# Design review: a nanobody against a Pyrobaculum enzyme

This site asks a binder to pair up polar groups on a surface that offers little hydrophobic grip: threonine-rich strands, interspersed with arginines and acidic residues, beside several loops. The target is the secondary thiamine-phosphate synthase enzyme from Pyrobaculum calidifontis. Nothing here is measured; all structures and effects on binding are computed.

Target sequence: MDVMKVHVEEFTVATRAREDIVVVTEQVERVVARSGVKNGIVLIYLPHATAIVTANENEPRLREDILNKLRALFPRGAGYRHDEIDDNANAHLANLFTGFHLVMPVVGGRLRRGTWQEVMVIEMDGPRTRTIVVVVLGE

Starting nanobody: EVKLVESGGGLVQPGGSLRLSCAASGSISSLRVIGWYRQTPGKQRDLVADILSSGIINYGDSVKGRFTISRDNTKNTVYLQMNSLKPEDTAVYYCYGEDWSDRRYWGQGTQVTVSS

Here is the predicted structure of the unmutated complex.
Amino acid sequence: MDVMKVHVEEFTVATRAREDIVVVTEQVERVVARSGVKNGIVLIYLPHATAIVTANENEPRLREDILNKLRALFPRGAGYRHDEIDDNANAHLANLFTGFHLVMPVVGGRLRRGTWQEVMVIEMDGPRTRTIVVVVLGE
Amino acid sequence: EVKLVESGGGLVQPGGSLRLSCAASGSISSLRVIGWYRQTPGKQRDLVADILSSGIINYGDSVKGRFTISRDNTKNTVYLQMNSLKPEDTAVYYCYGEDWSDRRYWGQGTQVTVSS
């Protein structure tokens, strides 16, 4: 009977523009491998109120569509009250409506994902150094 | 609210060294990130170096091995030691911080010019 493990690790990415998509699948997979967890879950968490984490296809035209849709849904400068003290209310709203964490399966010591799923950090208020916290829980 | 004030910029010859300082009005230990960005005219600000509250240190690729970031919490100051300076390092250098609410703080900037 295996003992339940909890492994916590963090890493950073530097985003390059106000809006940006950074694929972090490889970094997450390395944390999962270092955790020694064979079967369980991984939490991929952004301790940030102005960026998004998701799993989707890393295809160049789709990346443009993703950013264009987010800009359309959460346009900058649309009379937000928060913009009286900052300039990033749209990024806060995008975070609120999309997500700042993922939970994904760990199976056979590996991140279990669809063939085209990549773990992505979507920047809405960059450029910044963004922290990703990875918690692996399982046997 | 944190206010950041840079000092130590100036003119230096290629191959030379310069040390930038950033004094904070609030405690730098309360910041999640503190560090340096730089900007050349017409371009976006680029990360030079930062220190996270966790102790993680990051450097921009073009400065790795030549620049060292450090902080002194008792003096409420962060430093950037710049060695082996190149003309490409010419820029305005900004002290930069983030708190735990994702709020950004910028200094006024200090000019560094690397020229013979």
């Amino acid at each position: 009977m295996d003992v339940m493990k909890v492994h916590v690790e963090e890493f950073t990415v530097a985003t390059r523009a106000r809006e940006d998509i950074v694929v972090v699948t490889e970094q997450v997979e390395r944390v999962v491998a270092r955790s020694g967890v064979k079967n369980g879950i991984v939490l991929i968490y952004l301790p940030h109120a102005t960026a998004i984490v998701t799993a989707n296809e890393n295809e160049p035209r789709l990346r443009e569509d993703i950013l264009n849709k987010l800009r359309a849904l959460f346009p900058r400068g649309a009379g937000y009250r928060h913009d009286e003290i900052d300039d990033n209310a749209n990024a806060h709203l995008a975070n609120l409506f999309t997500g700042f964490h993922l939970v994904m399966p760990v199976v056979g010591g590996r991140l279990r994902r669809g063939t085209w799923q990549e773990v992505m950090v979507i920047e809405m208020d960059g450029p910044r150094t963004r922290t990703i916290v990875v918690v692996v829980l399982g046997e | 609210e944190v206010k950041l004030v840079e000092s130590g910029g100036g003119l230096v010859q290629p191959g030379g060294s310069l040390r930038l300082s950033c004094a904070a009005s609030g405690s730098i230990s309360s910041l999640r990130v503190i560090g340096w960005y730089r900007q050349t005219p017409g371009k976006q600000r680029d990360l030079v170096a930062d220190i996270l509250s966790s102790g993680i240190i990051n450097y921009g690729d073009s400065v790795k091995g030549r620049f060292t970031i450090s902080r002194d919490n008792t003096k409420n100051t962060v430093y950037l030691q710049m060695n082996s300076l190149k003309p490409e390092d010419t820029a305005v250098y900004y002290c930069y911080g983030e708190d735990w609410s994702d709020r950004r703080y910028w200094g006024q900037g200090t000019q560094v010019t690397v020229s013979s």

Numbering is sequential along each chain rather than by an antibody scheme. Substitutions are always in the binder.

Step 1. Asp50→His + Asp102→Thr. In CDR2, Asp50 hydrogen-bonds to target Thr129. In CDR3, Asp102 hydrogen-bonds to the target's His48–Thr50 loop and salt-bridges to Arg130. Computed against the running best, the pair is strongly negative for binding and is dropped. No reliable pose emerges; either lost carboxylate could be responsible.

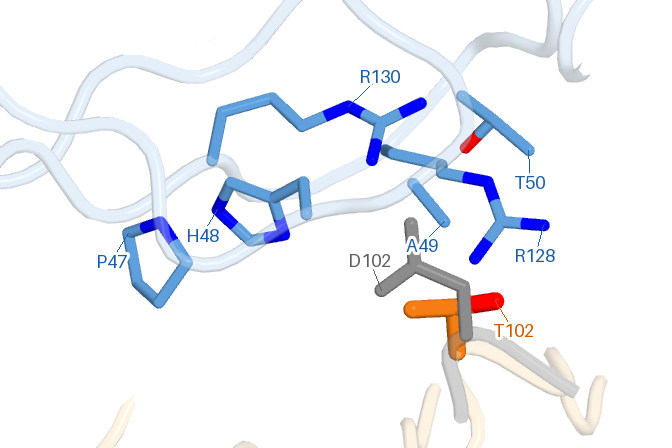
Asp102→Thr near target His48, Thr50 and Arg130, with the old side chain gray, the new one orange and target residues blue. Throughout, dashed lines are the polar contacts of just the one model drawn; only those that persist from model to model count as bonds in the text.

Step 2. Leu52→Asn + Ser101→Asn. Leu52 in CDR2 rests against target Thr12, while Ser101 in CDR3 has no stable partner. The predicted effect on binding is positive, and both are carried forward. Asn52 hydrogen-bonds to target Glu10, and binder Arg32 shifts its hydrogen bonding from target Thr131 to Pro47 and His48. Asn101 remains unengaged, so an amide suiting the polar strand at position 52 is the likelier explanation.

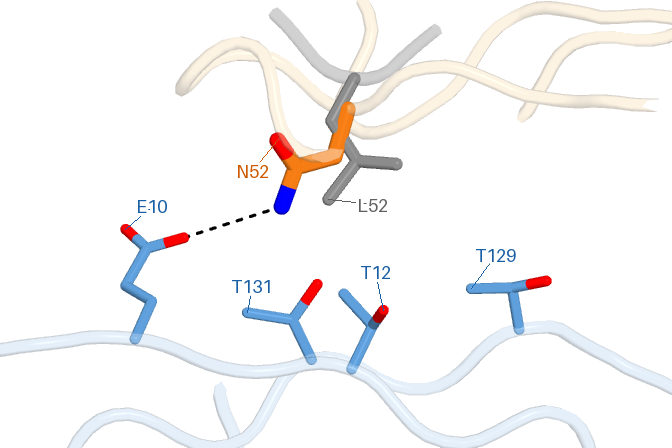
Leu52→Asn with target Glu10, Thr12, Thr129 and Thr131.

Step 3. Ile56→Lys. This CDR2 isoleucine lies against target Glu10 and Thr12. The modelled interaction suffers, so Ile56 stays. Lysine reaches the Glu10 backbone but forms no salt bridge and loses Thr12, suggesting that branched nonpolar packing is worth more here than charge.

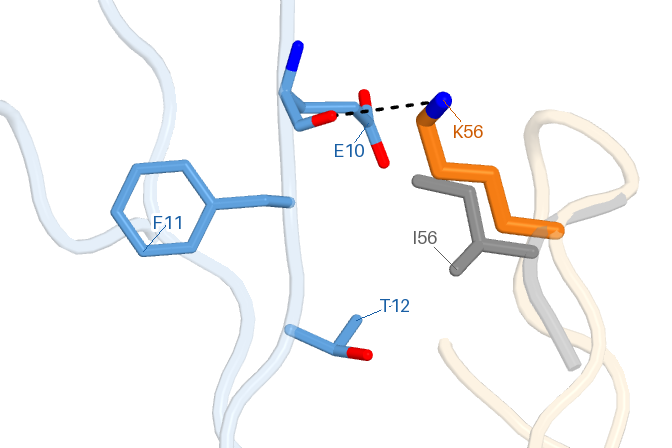
Ile56→Lys with target Glu10, Phe11 and Thr12.

Step 4. Glu98→Met + Arg103→Tyr. These CDR3 residues form salt bridges with target Arg128 and Asp86, respectively. Predicted binding gets much worse, and neither is kept. The variant has no dependable pose, plausibly because two charge pairs disappear at once.

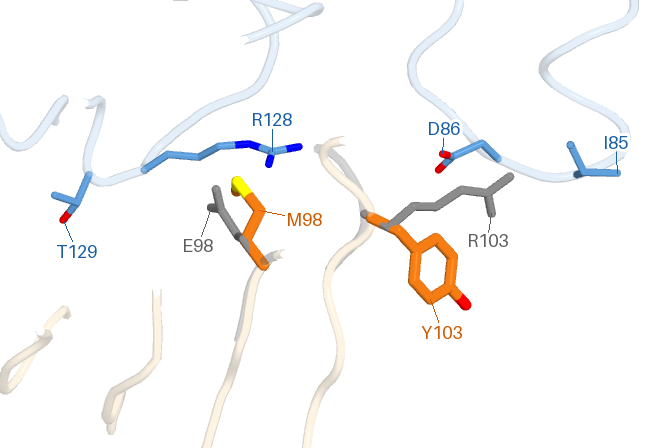
Glu98→Met + Arg103→Tyr, laid onto the earlier pose, with target Asp86 and Arg128.

Step 5. Arg32→Leu + Glu98→Asp. Arg32 in CDR1 hydrogen-bonds to target His48 and the Pro47 backbone, close to Arg130; Glu98 pairs with target Arg128. The variant's predicted affinity is higher, and it becomes the running best. Leu32 leans on His48, while Asp98 preserves the salt bridge. Relief of repulsion from Arg130 may outweigh the lost hydrogen bonds, though neither substitution is tested alone.

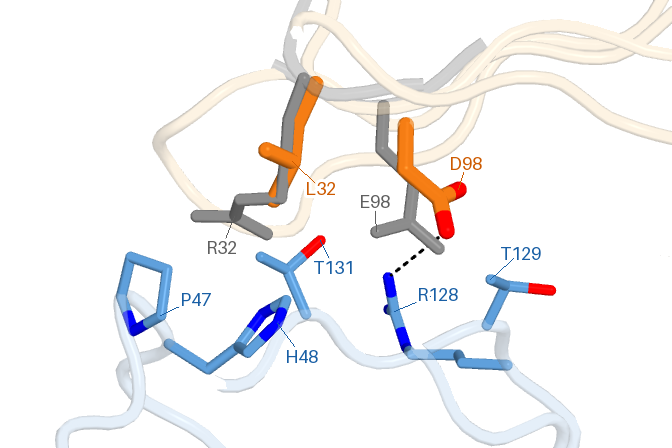
Arg32→Leu + Glu98→Asp with target Pro47, His48 and Arg128.

Step 6. Asn52→Leu + Ser54→Asn. Asn52 now hydrogen-bonds to target Glu10 and Thr131, and its CDR2 neighbor Ser54 to Glu10. Carrying these, the binder is severely impaired in predicted binding, and both are discarded. Asn54 keeps the Glu10 bond, but Leu52 only grazes the strands, and binder Leu32 and Ile56 lose packing. The missing amide at 52 is the likelier cause.

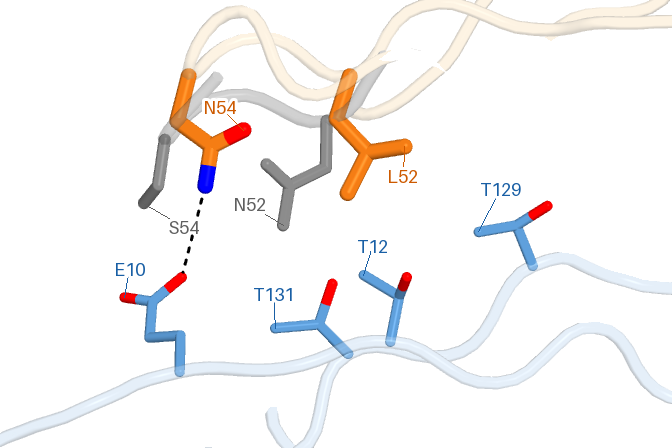
Asn52→Leu + Ser54→Asn with target Glu10, Thr12 and Thr131.

Step 7. Asp102→Gln + Arg103→His. Asp102 holds the target's His48–Thr50 loop and Arg130, while Arg103 pairs with target Asp86. The computed result is negative for binding, leaving the running best unchanged. Gln102 trades the salt bridge for a hydrogen bond and loses the loop's hydrogen bonds; His103 scarcely reaches Asp86. Neither seems able to replace its charged predecessor.

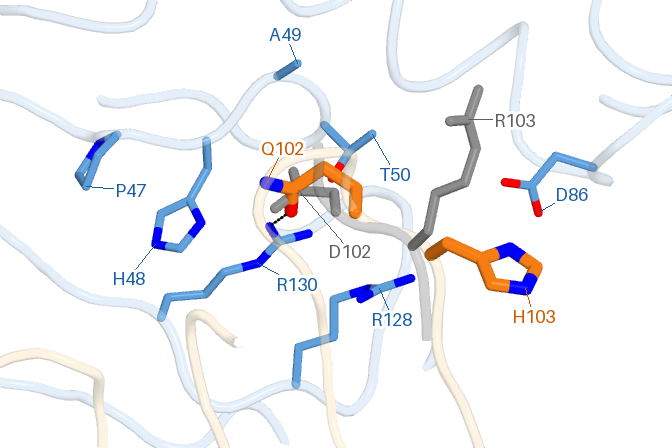
Asp102→Gln + Arg103→His with target His48, Thr50, Asp86 and Arg130.

Step 8. Ser54→His + Asn58→Tyr. Ser54 hydrogen-bonds to target Glu10, and Asn58, also in CDR2, to target Thr12. The modelled effect on binding is negative, and the pair is set aside. His54 retains the Glu10 bond, whereas Tyr58 gives up Thr12 to lie against Ala14. That packing may be poor compensation, although histidine's bulk could also contribute.

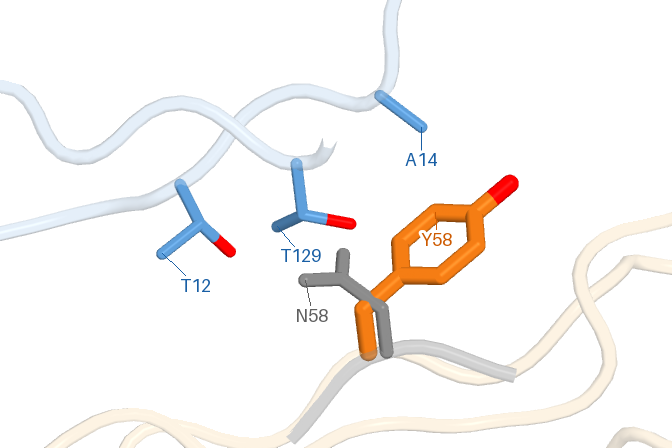
Asn58→Tyr with target Thr12, Ala14 and Thr129.

Step 9. Asn52→Ser + Asp102→Gln. Asn52 bridges target Glu10 and Thr131; Asp102 links the target's His48 loop to Arg130. The predicted interaction suffers badly, and neither substitution survives. Both new residues merely brush the target. Serine is probably too short for the bridge, and glutamine, longer than aspartate and neutral, again misses the loop's hydrogen bonds.

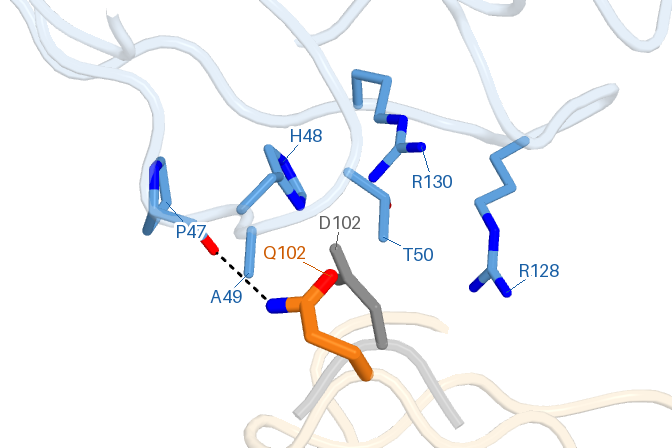
Asp102→Gln with target His48, Ala49, Thr50 and Arg130.

Step 10. Tyr96→Ile. Tyr96, at the base of CDR3, makes only glancing contact with target Thr129. Computed binding gets better, and Ile96 joins the running best. Isoleucine has no lasting target contact, so the contacts do not explain the gain.

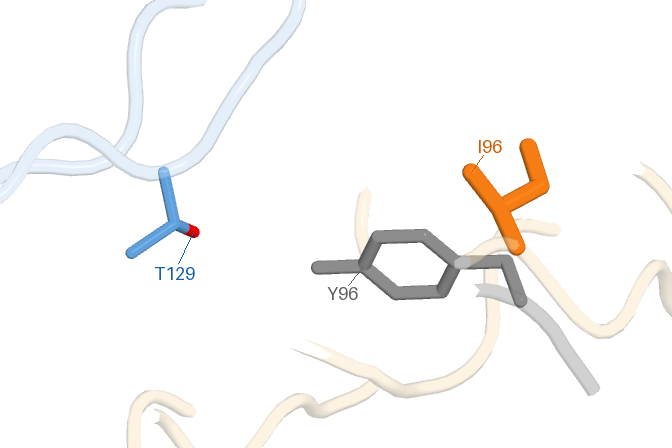
Tyr96→Ile with target Thr129.

Step 11. Leu32→Arg + Arg103→Ala. Leu32 now just skims target Pro47, His48 and Thr131, while Arg103 salt-bridges to target Asp86. Predicted affinity is lower, so both are rejected. Arg32 packs against His48 and bonds to the Thr129 backbone, but sits near target Arg128 and Arg130; Ala103 finds no partner. Repulsion and the missing salt bridge could each contribute.

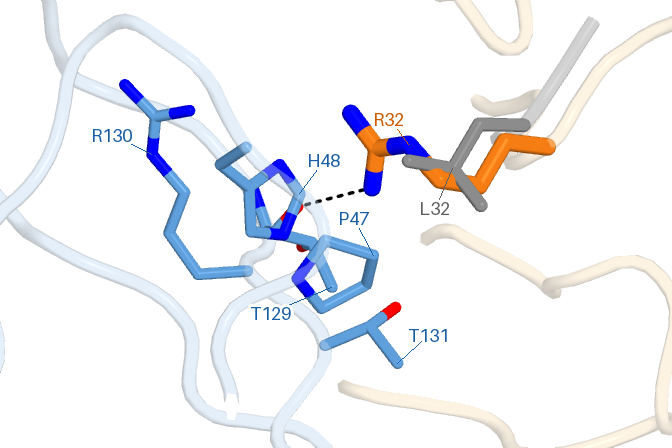
Leu32→Arg with target His48, Thr129 and Arg130.

Step 12. Ser54→Asp + Ile96→Tyr. Ser54 hydrogen-bonds to target Glu10, and Ile96 has no steady partner. With these, the binder is impaired in modelled binding, and the running best stands. Asp54 sets one acid against another, while Tyr96, again grazing target Thr129, reverses the substitution of step 10. Both probably cost something.

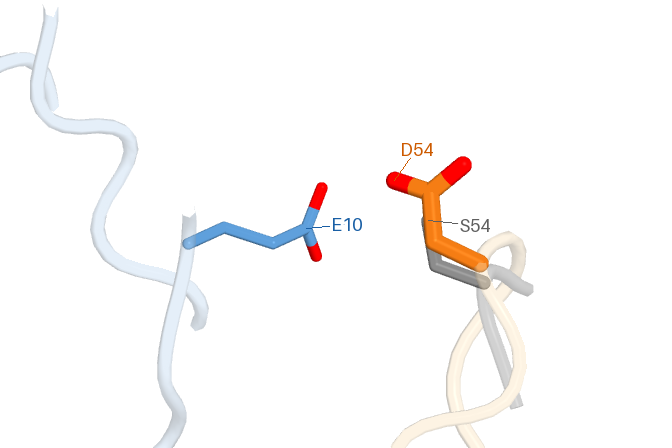
Ser54→Asp with target Glu10.

Step 13. Ser54→Phe + Asp102→Arg. Ser54 bonds to target Glu10, and Asp102 to the target's His48 loop and Arg130. The computed outcome is strongly negative for binding, and the pair is dropped. No credible pose is found. Arginine would bring positive charge beside target Arg128 and Arg130, and phenylalanine cannot replace serine's hydrogen bond.

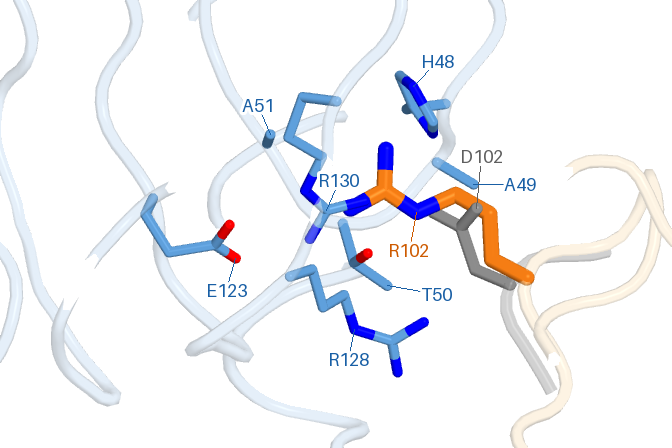
Asp102→Arg, laid onto the earlier pose, with target His48, Thr50, Arg128 and Arg130.

Step 14. Leu32→Arg + Ser54→Asp. Leu32 lies loosely by target His48, and Ser54 hydrogen-bonds to target Glu10. The predicted effect on binding is negative, so neither is adopted. Arg32 approaches target Arg128 and Arg130, and Asp54 approaches Glu10. These like-charge encounters may explain why binder Asn52 loses its Thr131 bond and Ile56 its packing.

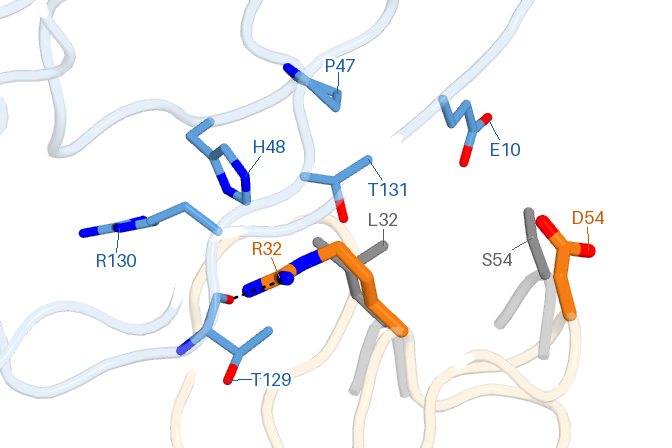
Leu32→Arg + Ser54→Asp with target Glu10, His48 and Arg130.

Step 15. Asp50→Lys + Asn58→Ile. Asp50 hydrogen-bonds to target Thr129, and Asn58 to target Thr12. The modelled interaction suffers greatly, and both are discarded. No trustworthy pose remains; presumably a long cation and a nonpolar side chain cannot reproduce these short polar links.

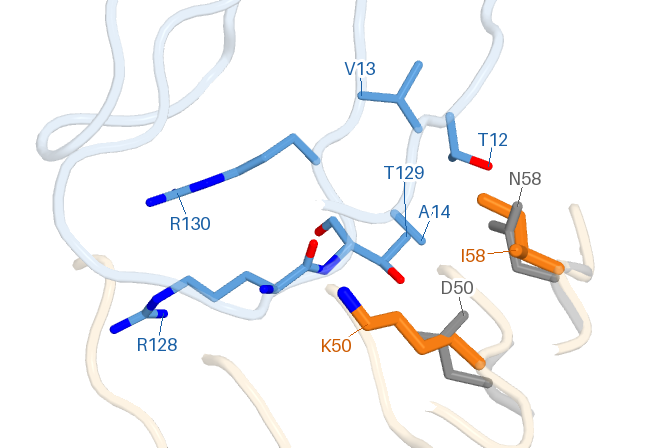
Asp50→Lys + Asn58→Ile, laid onto the earlier pose, with target Thr12, Arg128 and Thr129.

The best design overall comes from step 10 and carries Arg32→Leu + Leu52→Asn + Tyr96→Ile + Glu98→Asp + Ser101→Asn. It has a confidently modelled interface and is predicted to bind far better than the start.

Final nanobody: EVKLVESGGGLVQPGGSLRLSCAASGSISSLLVIGWYRQTPGKQRDLVADINSSGIINYGDSVKGRFTISRDNTKNTVYLQMNSLKPEDTAVYYCIGDDWNDRRYWGQGTQVTVSS

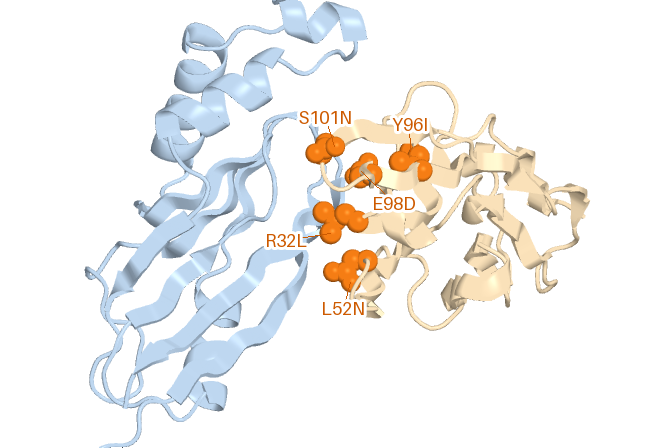
The final complex, target pale blue and binder pale orange, with side chains that differ from the start as orange spheres.

The predictions favor a binder that matches this target's charges and hydroxyls closely. In CDR3, that means Asp102 for the target's His48–Thr50 loop and Arg130, an acid at 98 for Arg128, and Arg103 for Asp86. In CDR2, they favor compact polar side chains: Asp50 for target Thr129, Asn52 for Thr131, Ser54 for Glu10 and Asn58 for Thr12. Binder Ile56 supplies nonpolar packing over target Glu10 and Thr12, with Val33 against Thr129 and framework Tyr37 against Pro127. Isoleucine is preferred to tyrosine at 96, for unclear reasons.

The predictions disfavor arginine at binder 32 or 102, acid or bulk at 54, lysine at 56, and loss of the polar links at 50, 52 and 58. Only the preferences at 56 and 96 rest on single substitutions; the others are inferred from pairs.